# Reading the interface of a minibinder against a DUF4258 protein

The target is a DUF4258 domain-containing protein from Peptostreptococcaceae: MIESLAEKIIRKNFEEGNYEITTHAFERMNERMIDIDDVERCVVQGETIEFQKDIDTKDIKVLFQEDTEDIPEFYVVVKASYDMPSIVTVCRTDSEVWECIDNVLRRKERFRR

The starting binder has 91 residues: QSLEEAMREFLERARARGGNLRLIDDEEANRSASASTIEFFAAVLRLYVEEVRRASGGDSQAVAAAEAMMRRDILDWLNDDDSTDDFAPDQ

Computed backbone of the complex, before any changes:
Amino acid sequence: MIESLAEKIIRKNFEEGNYEITTHAFERMNERMIDIDDVERCVVQGETIEFQKDIDTKDIKVLFQEDTEDIPEFYVVVKASYDMPSIVTVCRTDSEVWECIDNVLRRKERFRR
Amino acid sequence: QSLEEAMREFLERARARGGNLRLIDDEEANRSASASTIEFFAAVLRLYVEEVRRASGGDSQAVAAAEAMMRRDILDWLNDDDSTDDFAPDQ
């Protein structure tokens, strides 16, 4: 319930252009050659593949995969917020960590706890 | 190109597209995280209750049950330190 609401709030804010990018995420975008248009499309149109909880702050992070009909090559990590969600990082898909089932990324079992 | 120059060009392009996109440093993001989380859950509760009120035609028992359930879900999230979402950090 909380997760689906977080997803909706994030997508709406991204559609309206109301979000933040951390210095870390910006550096990763440059290194990994993923631009802001790719990120926006990913968050607005991509499938949600994972929800994460920060053990200290209890914030919700949502992972959105690339919006593509092929195997997704990157995903975006977003920290939920009511009015200005924050891009935490942008990651290229590592096939040693992720598998793709029915065009949706899933973290391999040995990388889950 | 320096990191500062790259950031300035990025912000100029973002501003030209419209919207309120901001670049924040990691320390600023961390400093506000707990307050942002509390405000987020308050909003989630409010949005859920409003949705149930609309869908139920204002049925007071349905609204009260929805509020109680969402408050419980939020408390469970806050209190559960060993949930199934303990993953290797994404970098």

The site spreads over several surfaces. The binder's strand pairs with the target backbone from Gly17 to Thr23, while helix 1 lies against target Phe26. Helices 2 and 3 cover a hydrophobic patch formed by target Met1, Ile2, Leu5, Ile9 and Ile60, and the acidic tail reaches target Gln52, Tyr75 and Arg107.

All structures and binding effects described here are computed predictions; none has been measured. Each variant is built on the running best and compared with it.

## Variant 1

D25A changes a loop residue grazing target Thr23. In helix 2, A33M, S36D and F41L replace an alanine against target Thr57, a serine near target Ser81 and a ring covering target Ile2 and Ile60.

The calculation strongly disfavors the set. Met33 adds target Asp59, but Leu41 reaches only Ile60. Thinner coverage of the hydrophobic patch may be responsible, though no change is tested alone.

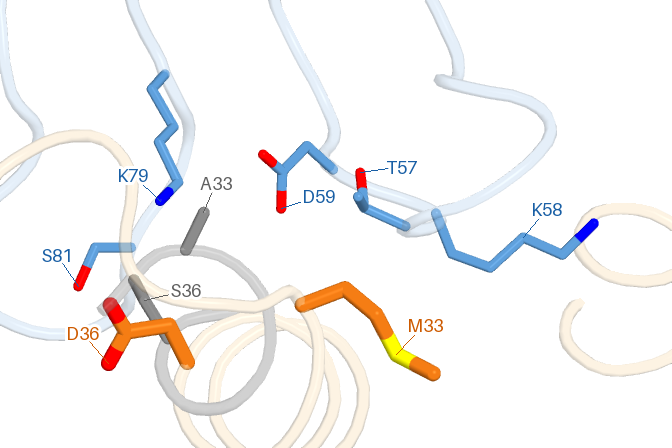
A33M and S36D near target Thr57, Asp59, Lys79 and Ser81, with the old binder laid onto the new pose, old side chains gray, new ones orange and target residues blue. These views use one predicted model apiece and draw its polar contacts as dashes; some don't hold up in repeat predictions, and the text doesn't count them.

## Variant 2

S34D alters a helix 2 serine beside target Thr57. I74V and L78R change helix 3 residues resting on target Ile2 and Lys58, respectively, and D81E lengthens the loop acid paired with that lysine.

The calculation has no real preference, so the starting design stays. Val74 holds its contact, Arg78 only grazes the lysine, and the salt bridge disappears. New hydrogen bonds elsewhere, including binder Ser36 to target Lys79, may compensate.

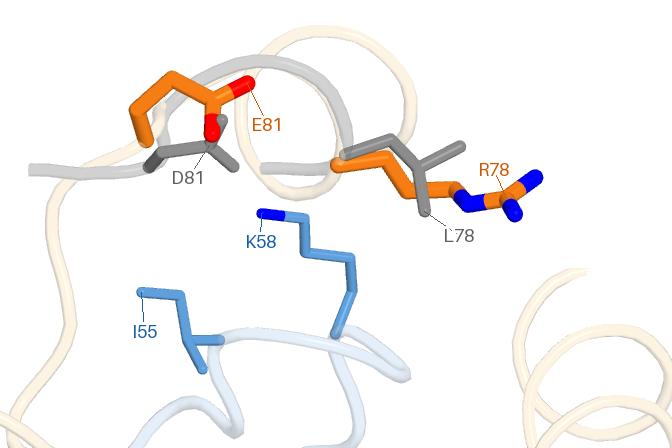
D81E and L78R with target Ile55 and Lys58.

## Variant 3

F10L removes a helix 1 ring touching target Ile21, Phe26 and Ile36, and F41N removes the one over target Ile2 and Ile60. D85K reverses a tail charge near target Gln52 and Lys53.

This variant is disfavored. Lys85 finds target Ile55, but Leu10 loses target Ile21 and Asn41 scarcely reaches the patch. Lost aromatic packing is a plausible cost.

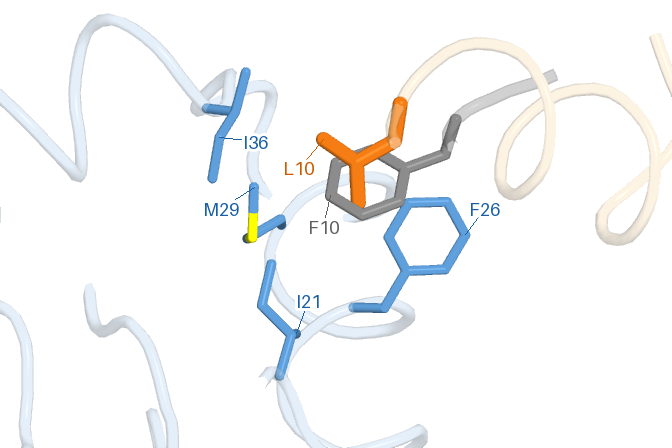
F10L among target Ile21, Phe26, Met29 and Ile36.

## Variant 4

L3M changes helix 1 where it meets target Phe26 and Glu27, and D25E extends the acid near target Thr23. A33R and L78I replace residues against target Thr57 and Lys58, respectively.

The result is about level with the running best, and nothing is kept. Arg33 forms a salt bridge with target Asp59, and Glu25 hydrogen-bonds to target Thr23. Such polar pairs may only just repay the cost of shedding water.

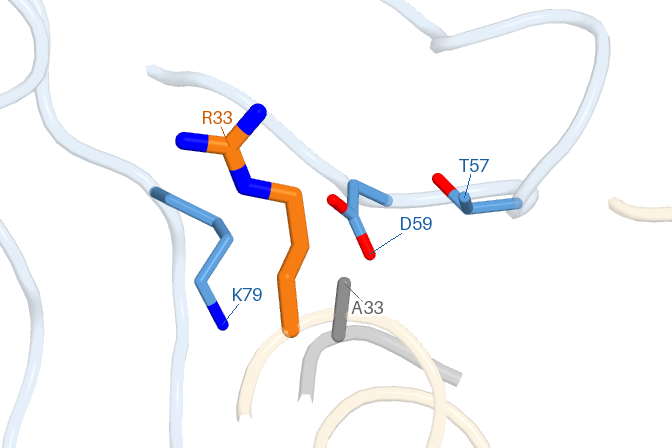
A33R beside target Thr57, Asp59 and Lys79.

## Variant 5

L23D puts an acid in place of the strand leucine lying on target Ile21 and Phe26. It comes with A33N, against target Thr57, and D86E, in the tail near target Arg112.

The calculation disfavors the combination. Glu86 pairs with target Arg113, but Asp23 and Asn33 have no lasting partners, and binder Ala6 leaves target Phe26. A carboxylate probably suits the leucine's nonpolar surroundings poorly.

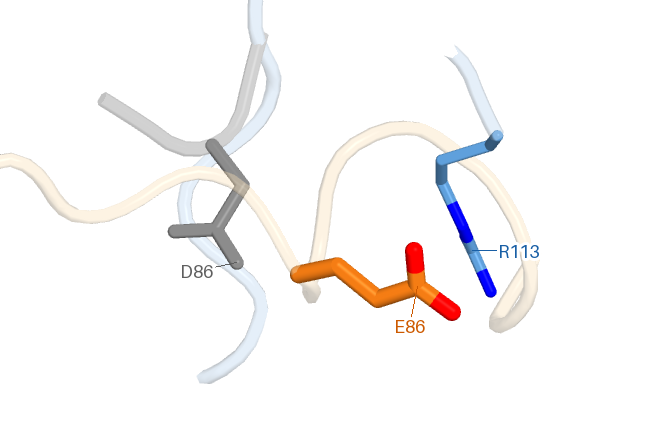
D86E and target Arg113, with the old binder superposed on the new pose.

## Variant 6

F40T shrinks a helix 2 residue touching target Ala6, Ile9, Ala80 and Ser81. W77Y swaps the helix 3 ring that lies against target Glu3, Lys53 and Ile60.

The pair is favored by the calculation and becomes the running best. Thr40 gives up target Ala6 and Ile9 but hydrogen-bonds to the backbone of target Tyr82. Tyr77 bonds to target Glu3, and both it and binder Val44 now reach target Ile2. Smaller side chains may let the helices seat better, though neither change can be credited separately.

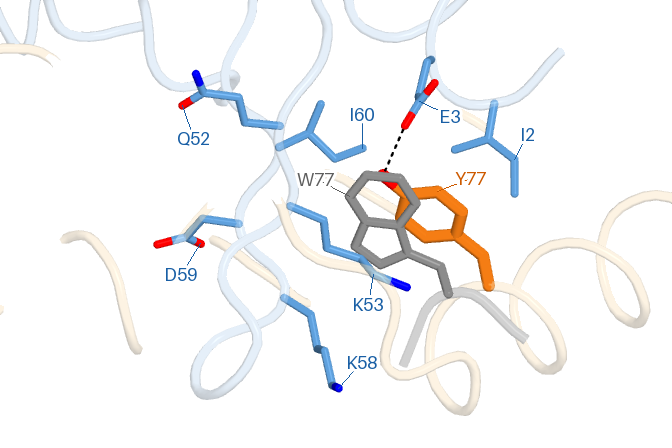
W77Y among target Ile2, Glu3, Lys53 and Ile60.

## Variant 7

L21I changes a strand residue that touches target Tyr19 and Ile21 and pairs with the backbone of target Gly17. S32R and S34E replace helix 2 serines that have no consistent target partner.

The calculation favors this variant, and all three changes carry forward. Arg32 makes a salt bridge with target Glu20, whereas binder Ile21 loses target Ile21 and Glu34 merely brushes target Thr57. Elsewhere, binder Asp85 pairs with target Lys61, and Tyr77 loses its bond to target Glu3. The new charge pairs may explain the gain, perhaps helped by isoleucine's preference for strands.

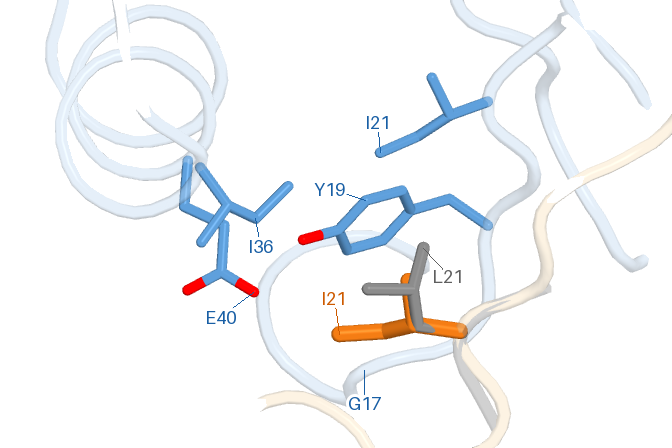
L21I beside target Gly17, Tyr19 and Ile21.

## Variant 8

In helix 2, D26S replaces an acid bonded to the backbone of target His24, E34K reverses a charge near target Thr57, and F41Y adds a hydroxyl to the ring on target Ile60. I74T changes a helix 3 contact with target Ile2.

Together they are disfavored. Tyr41 gains contacts, including a bond to the backbone of target Lys58, but Ser26 loses the hydrogen bond and Thr74 hardly meets Ile2. Those losses could outweigh whatever the tyrosine offers.

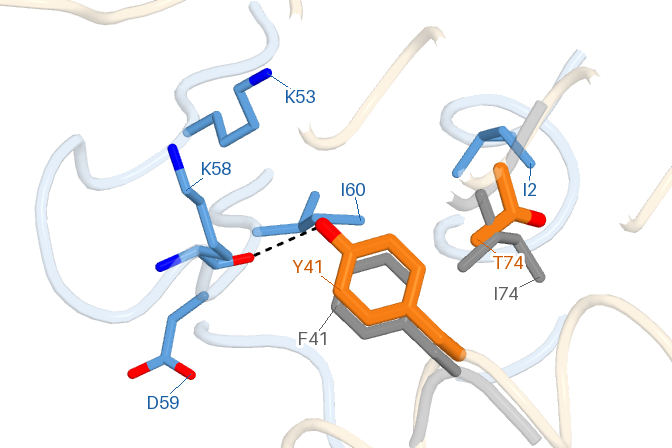
F41Y and I74T with target Ile2, Lys58 and Ile60.

## Variant 9

A6V enlarges a helix 1 residue on target Phe26, and Y48T removes a helix 2 ring covering target Met1 and Leu5. I74M and D86E alter residues against target Ile2 and near target Arg113, respectively.

The calculation disfavors this by a wide margin. Met74 keeps its partner, but Val6 and Thr48 make only glancing contacts. Threonine is probably too short to cover the patch, and valine may fit awkwardly in helix 1.

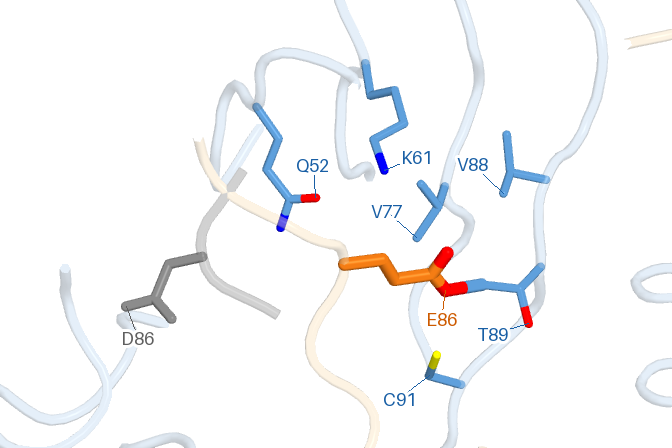
D86E near target Gln52, Lys61 and Val77, with the old binder overlaid on the new pose.

## Variant 10

I21V trims the strand residue on target Tyr19, and E39A trims a helix 2 residue on target Tyr82. D90E lengthens the tail acid engaging target Gln52, Tyr75, Val77 and Arg107.

Neither favored nor disfavored, the variant is set aside. Val21 and Ala39 retain their partners, and Glu90 still holds Tyr75 and Arg107 while releasing the other two. The surviving backbone pairing and salt bridge may be enough.

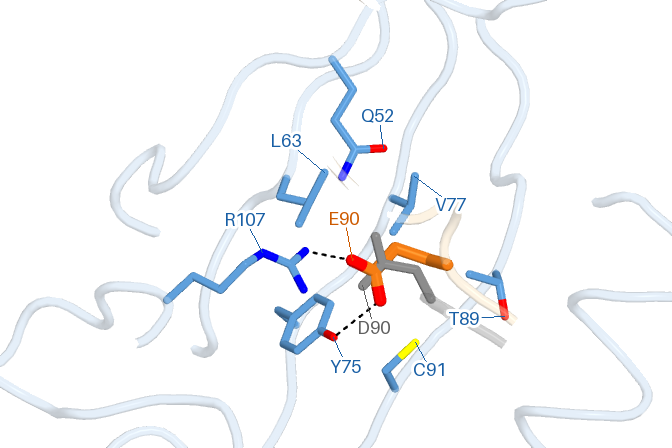
D90E with target Gln52, Tyr75, Val77 and Arg107.

## Variant 11

L47Q makes a helix 2 residue polar where it touches target Leu5, Lys8 and Ile9. E34M and S83G change peripheral residues near target Thr57 and Lys53, respectively.

The set is disfavored by the calculation. Met34 settles against the threonine, but Gln47 keeps only target Leu5, suggesting that this face of the target helix prefers a hydrocarbon to an amide.

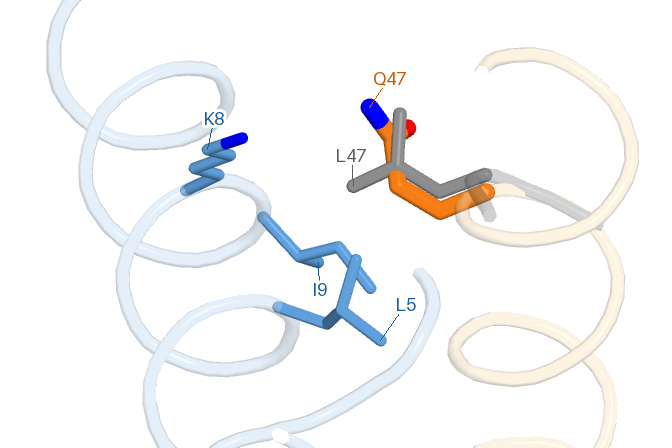
L47Q facing target Leu5, Lys8 and Ile9.

## Variant 12

R17F replaces the helix 1 arginine paired with target Asp37 and Glu40. A33Y adds bulk near target Asp59 and Lys79, L78H changes the contact with target Lys58, and D90E again extends the acid at target Tyr75 and Arg107.

This combination is heavily disfavored. Tyr33 gains packing on target Lys79 and Ser86, but Phe17 finds no partner and binder Phe41 leaves target Ile60. That loss and the missing salt bridges are likelier causes than D90E, which is tolerated in variant 10.

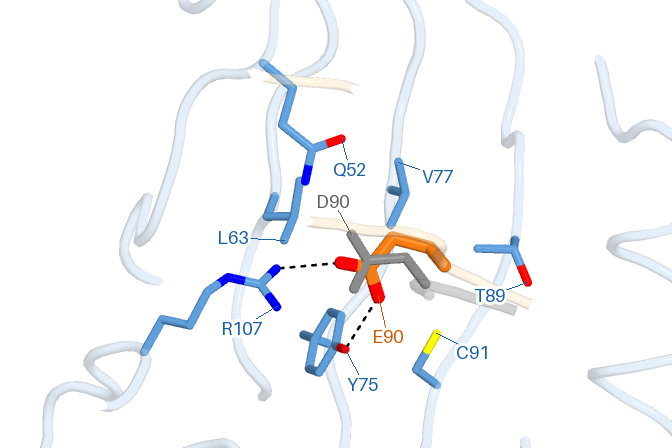
D90E near target Tyr75, Thr89 and Arg107.

## Variant 13

In helix 1, A6E changes the alanine on target Phe26, and R13M an arginine skimming target Ile36. Y48S replaces the ring over target Met1 and Leu5.

The calculation strongly disfavors the trio. Glu6 keeps its packing and bonds to target Asn30, while Ser48 is left almost out of reach. As in variant 9, losing Tyr48 looks costly, although both variants also change binder Ala6.

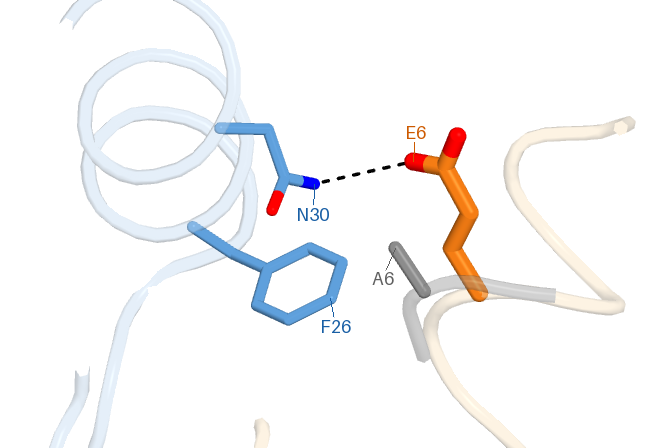
A6E beside target Phe26 and Asn30.

## Variant 14

L3W and M7L change two helix 1 residues on target Phe26, the first also touching target Glu27. A29N extends a helix 2 residue near target Thr22 and Ser86.

The variant is disfavored. Asn29 hydrogen-bonds to target Lys79 and Ser86, but Trp3 loses Glu27, and binder Ala6, Arg22 and Arg32 each shed packing. The new bonds may come at the expense of the surrounding fit.

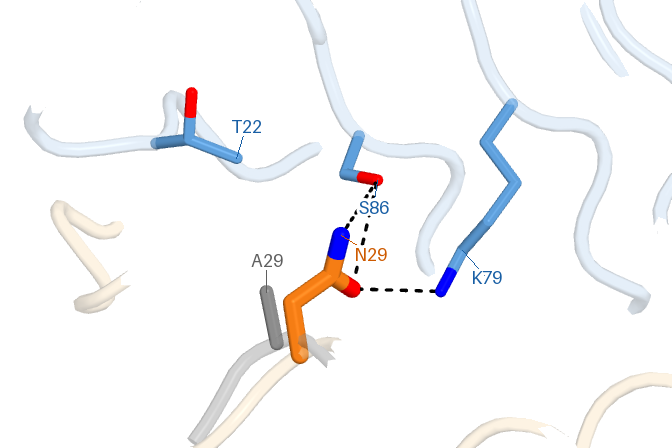
A29N with target Thr22, Lys79 and Ser86.

## Variant 15

G19R adds a side chain to a loop beside target Gly17. In the tail, D85N neutralizes an acid paired with target Lys61 but close to target Asp54, D86Q neutralizes one near target Arg113, and F87E replaces a ring with no stable contact.

These changes are favored by the calculation and join the running best. Arg19 pairs with target Glu40 and bonds to the backbone of target Phe14 and Glu15. The tail rearranges: Asn85 bonds to target Glu50, Gln86 to target Lys61, and Glu87 takes over binder Asp90's role at target Gln52, Tyr75 and Arg107. The loop anchor, the repositioned tail or both may outweigh some lost helix 1 packing.

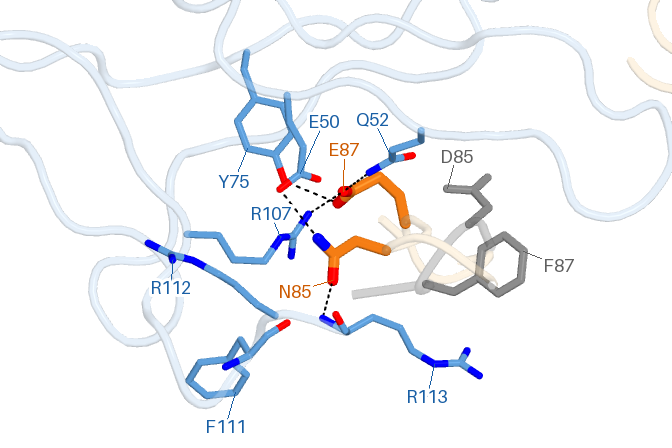
D85N and F87E near target Glu50, Gln52, Tyr75 and Arg107, with the old binder superposed on the new pose.

## Variant 16

L3R changes a residue now resting on target Asn30, and I24V shortens a strand residue over target Glu20 and Thr22. D26P replaces the acid bonded to target Thr23 and His24 at the start of helix 2.

The calculation is essentially indifferent, and the running best stands. Val24 preserves the strand pairing, Arg3 adds target Met33, and Pro26 loses the hydrogen bonds. Proline often suits a helix's first turn, which may offset that loss.

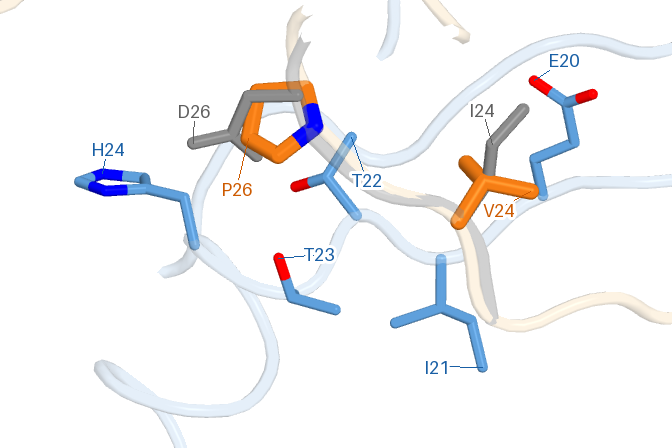
I24V and D26P along target Glu20 to His24.

## Variant 17

T40Q replaces the threonine bonded to the backbone of target Tyr82, and F41Q the ring on target Ile60. Y77W restores tryptophan at the position against target Ile2, Lys53 and Ile60.

The outcome is strongly disfavored. Trp77 makes broad contact and Gln40 bonds to the backbone of target Ala80, but Gln41 disengages. A polar residue at binder position 41 is again a reasonable suspect, as is undoing the changes of variant 6.

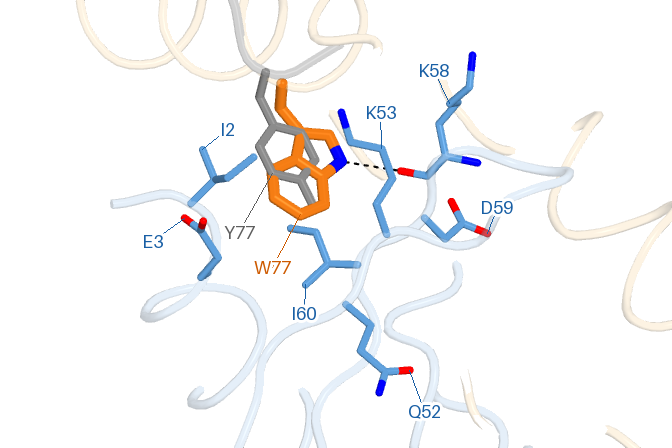
Y77W among target Ile2, Glu3, Gln52, Lys53 and Ile60.

## Variant 18

F41R puts a charge in place of the ring on target Ile60. D80R reverses the charge of a loop residue whose backbone bonds to target Lys53.

The calculation sharply disfavors the pair. Arg80 keeps that bond and adds a salt bridge to target Glu3, whereas Arg41 makes no sustained contact. Lost hydrophobic packing is the more likely cause.

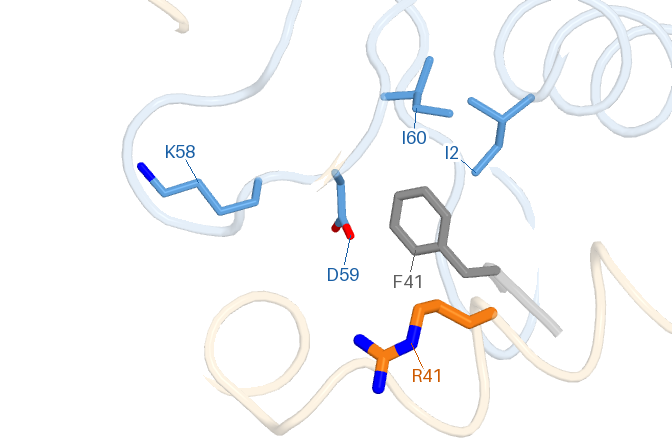
F41R near target Ile2, Lys58, Asp59 and Ile60.

## The best design and what this target wants

Variant 15 is the overall best, and the calculation strongly favors it over the start: QSLEEAMREFLERARARGRNIRLIDDEEANRRAEASTIETFAAVLRLYVEEVRRASGGDSQAVAAAEAMMRRDILDYLNDDDSTNQEAPDQ

It combines F40T and W77Y; L21I, S32R and S34E; and G19R, D85N, D86Q and F87E. Its interface is predicted with confidence.

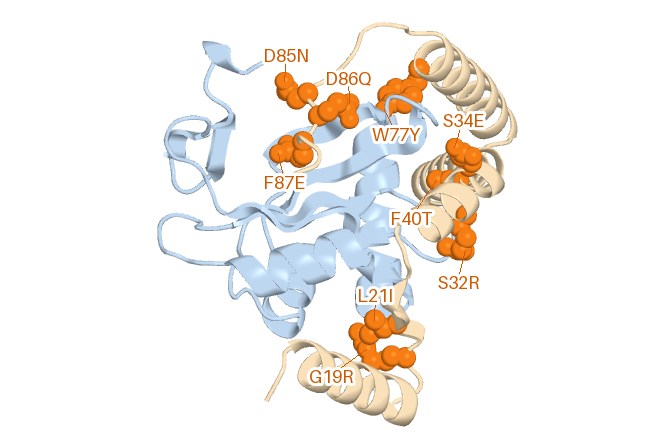
The final complex, with the target pale blue, the binder pale orange and side chains that differ from the start as orange spheres.

Because the changes come in groups, preferences at single positions are inferences. The predictions favor a binder strand, residues 20 to 24, paired with the target backbone, with nonpolar Leu23 and Met7 against target Ile21 and Phe26. They also favor a hydrophobic cover of binder Phe41, Leu47, Tyr48, Ile74 and Tyr77 over the target's N-terminal helix and Ile60, with a small hydrogen-bonding threonine at position 40.

Around that core, the favored designs match charges: binder Arg19 to target Glu40, Arg32 to target Glu20, and Glu87 to target Arg107, with neutral amides at binder positions 85 and 86.

The predictions argue against polar or charged replacements at binder positions 23, 41 and 47, and against short side chains at 48. Every variant that replaces Phe41 is disfavored, and new polar contacts elsewhere do not rescue any of them.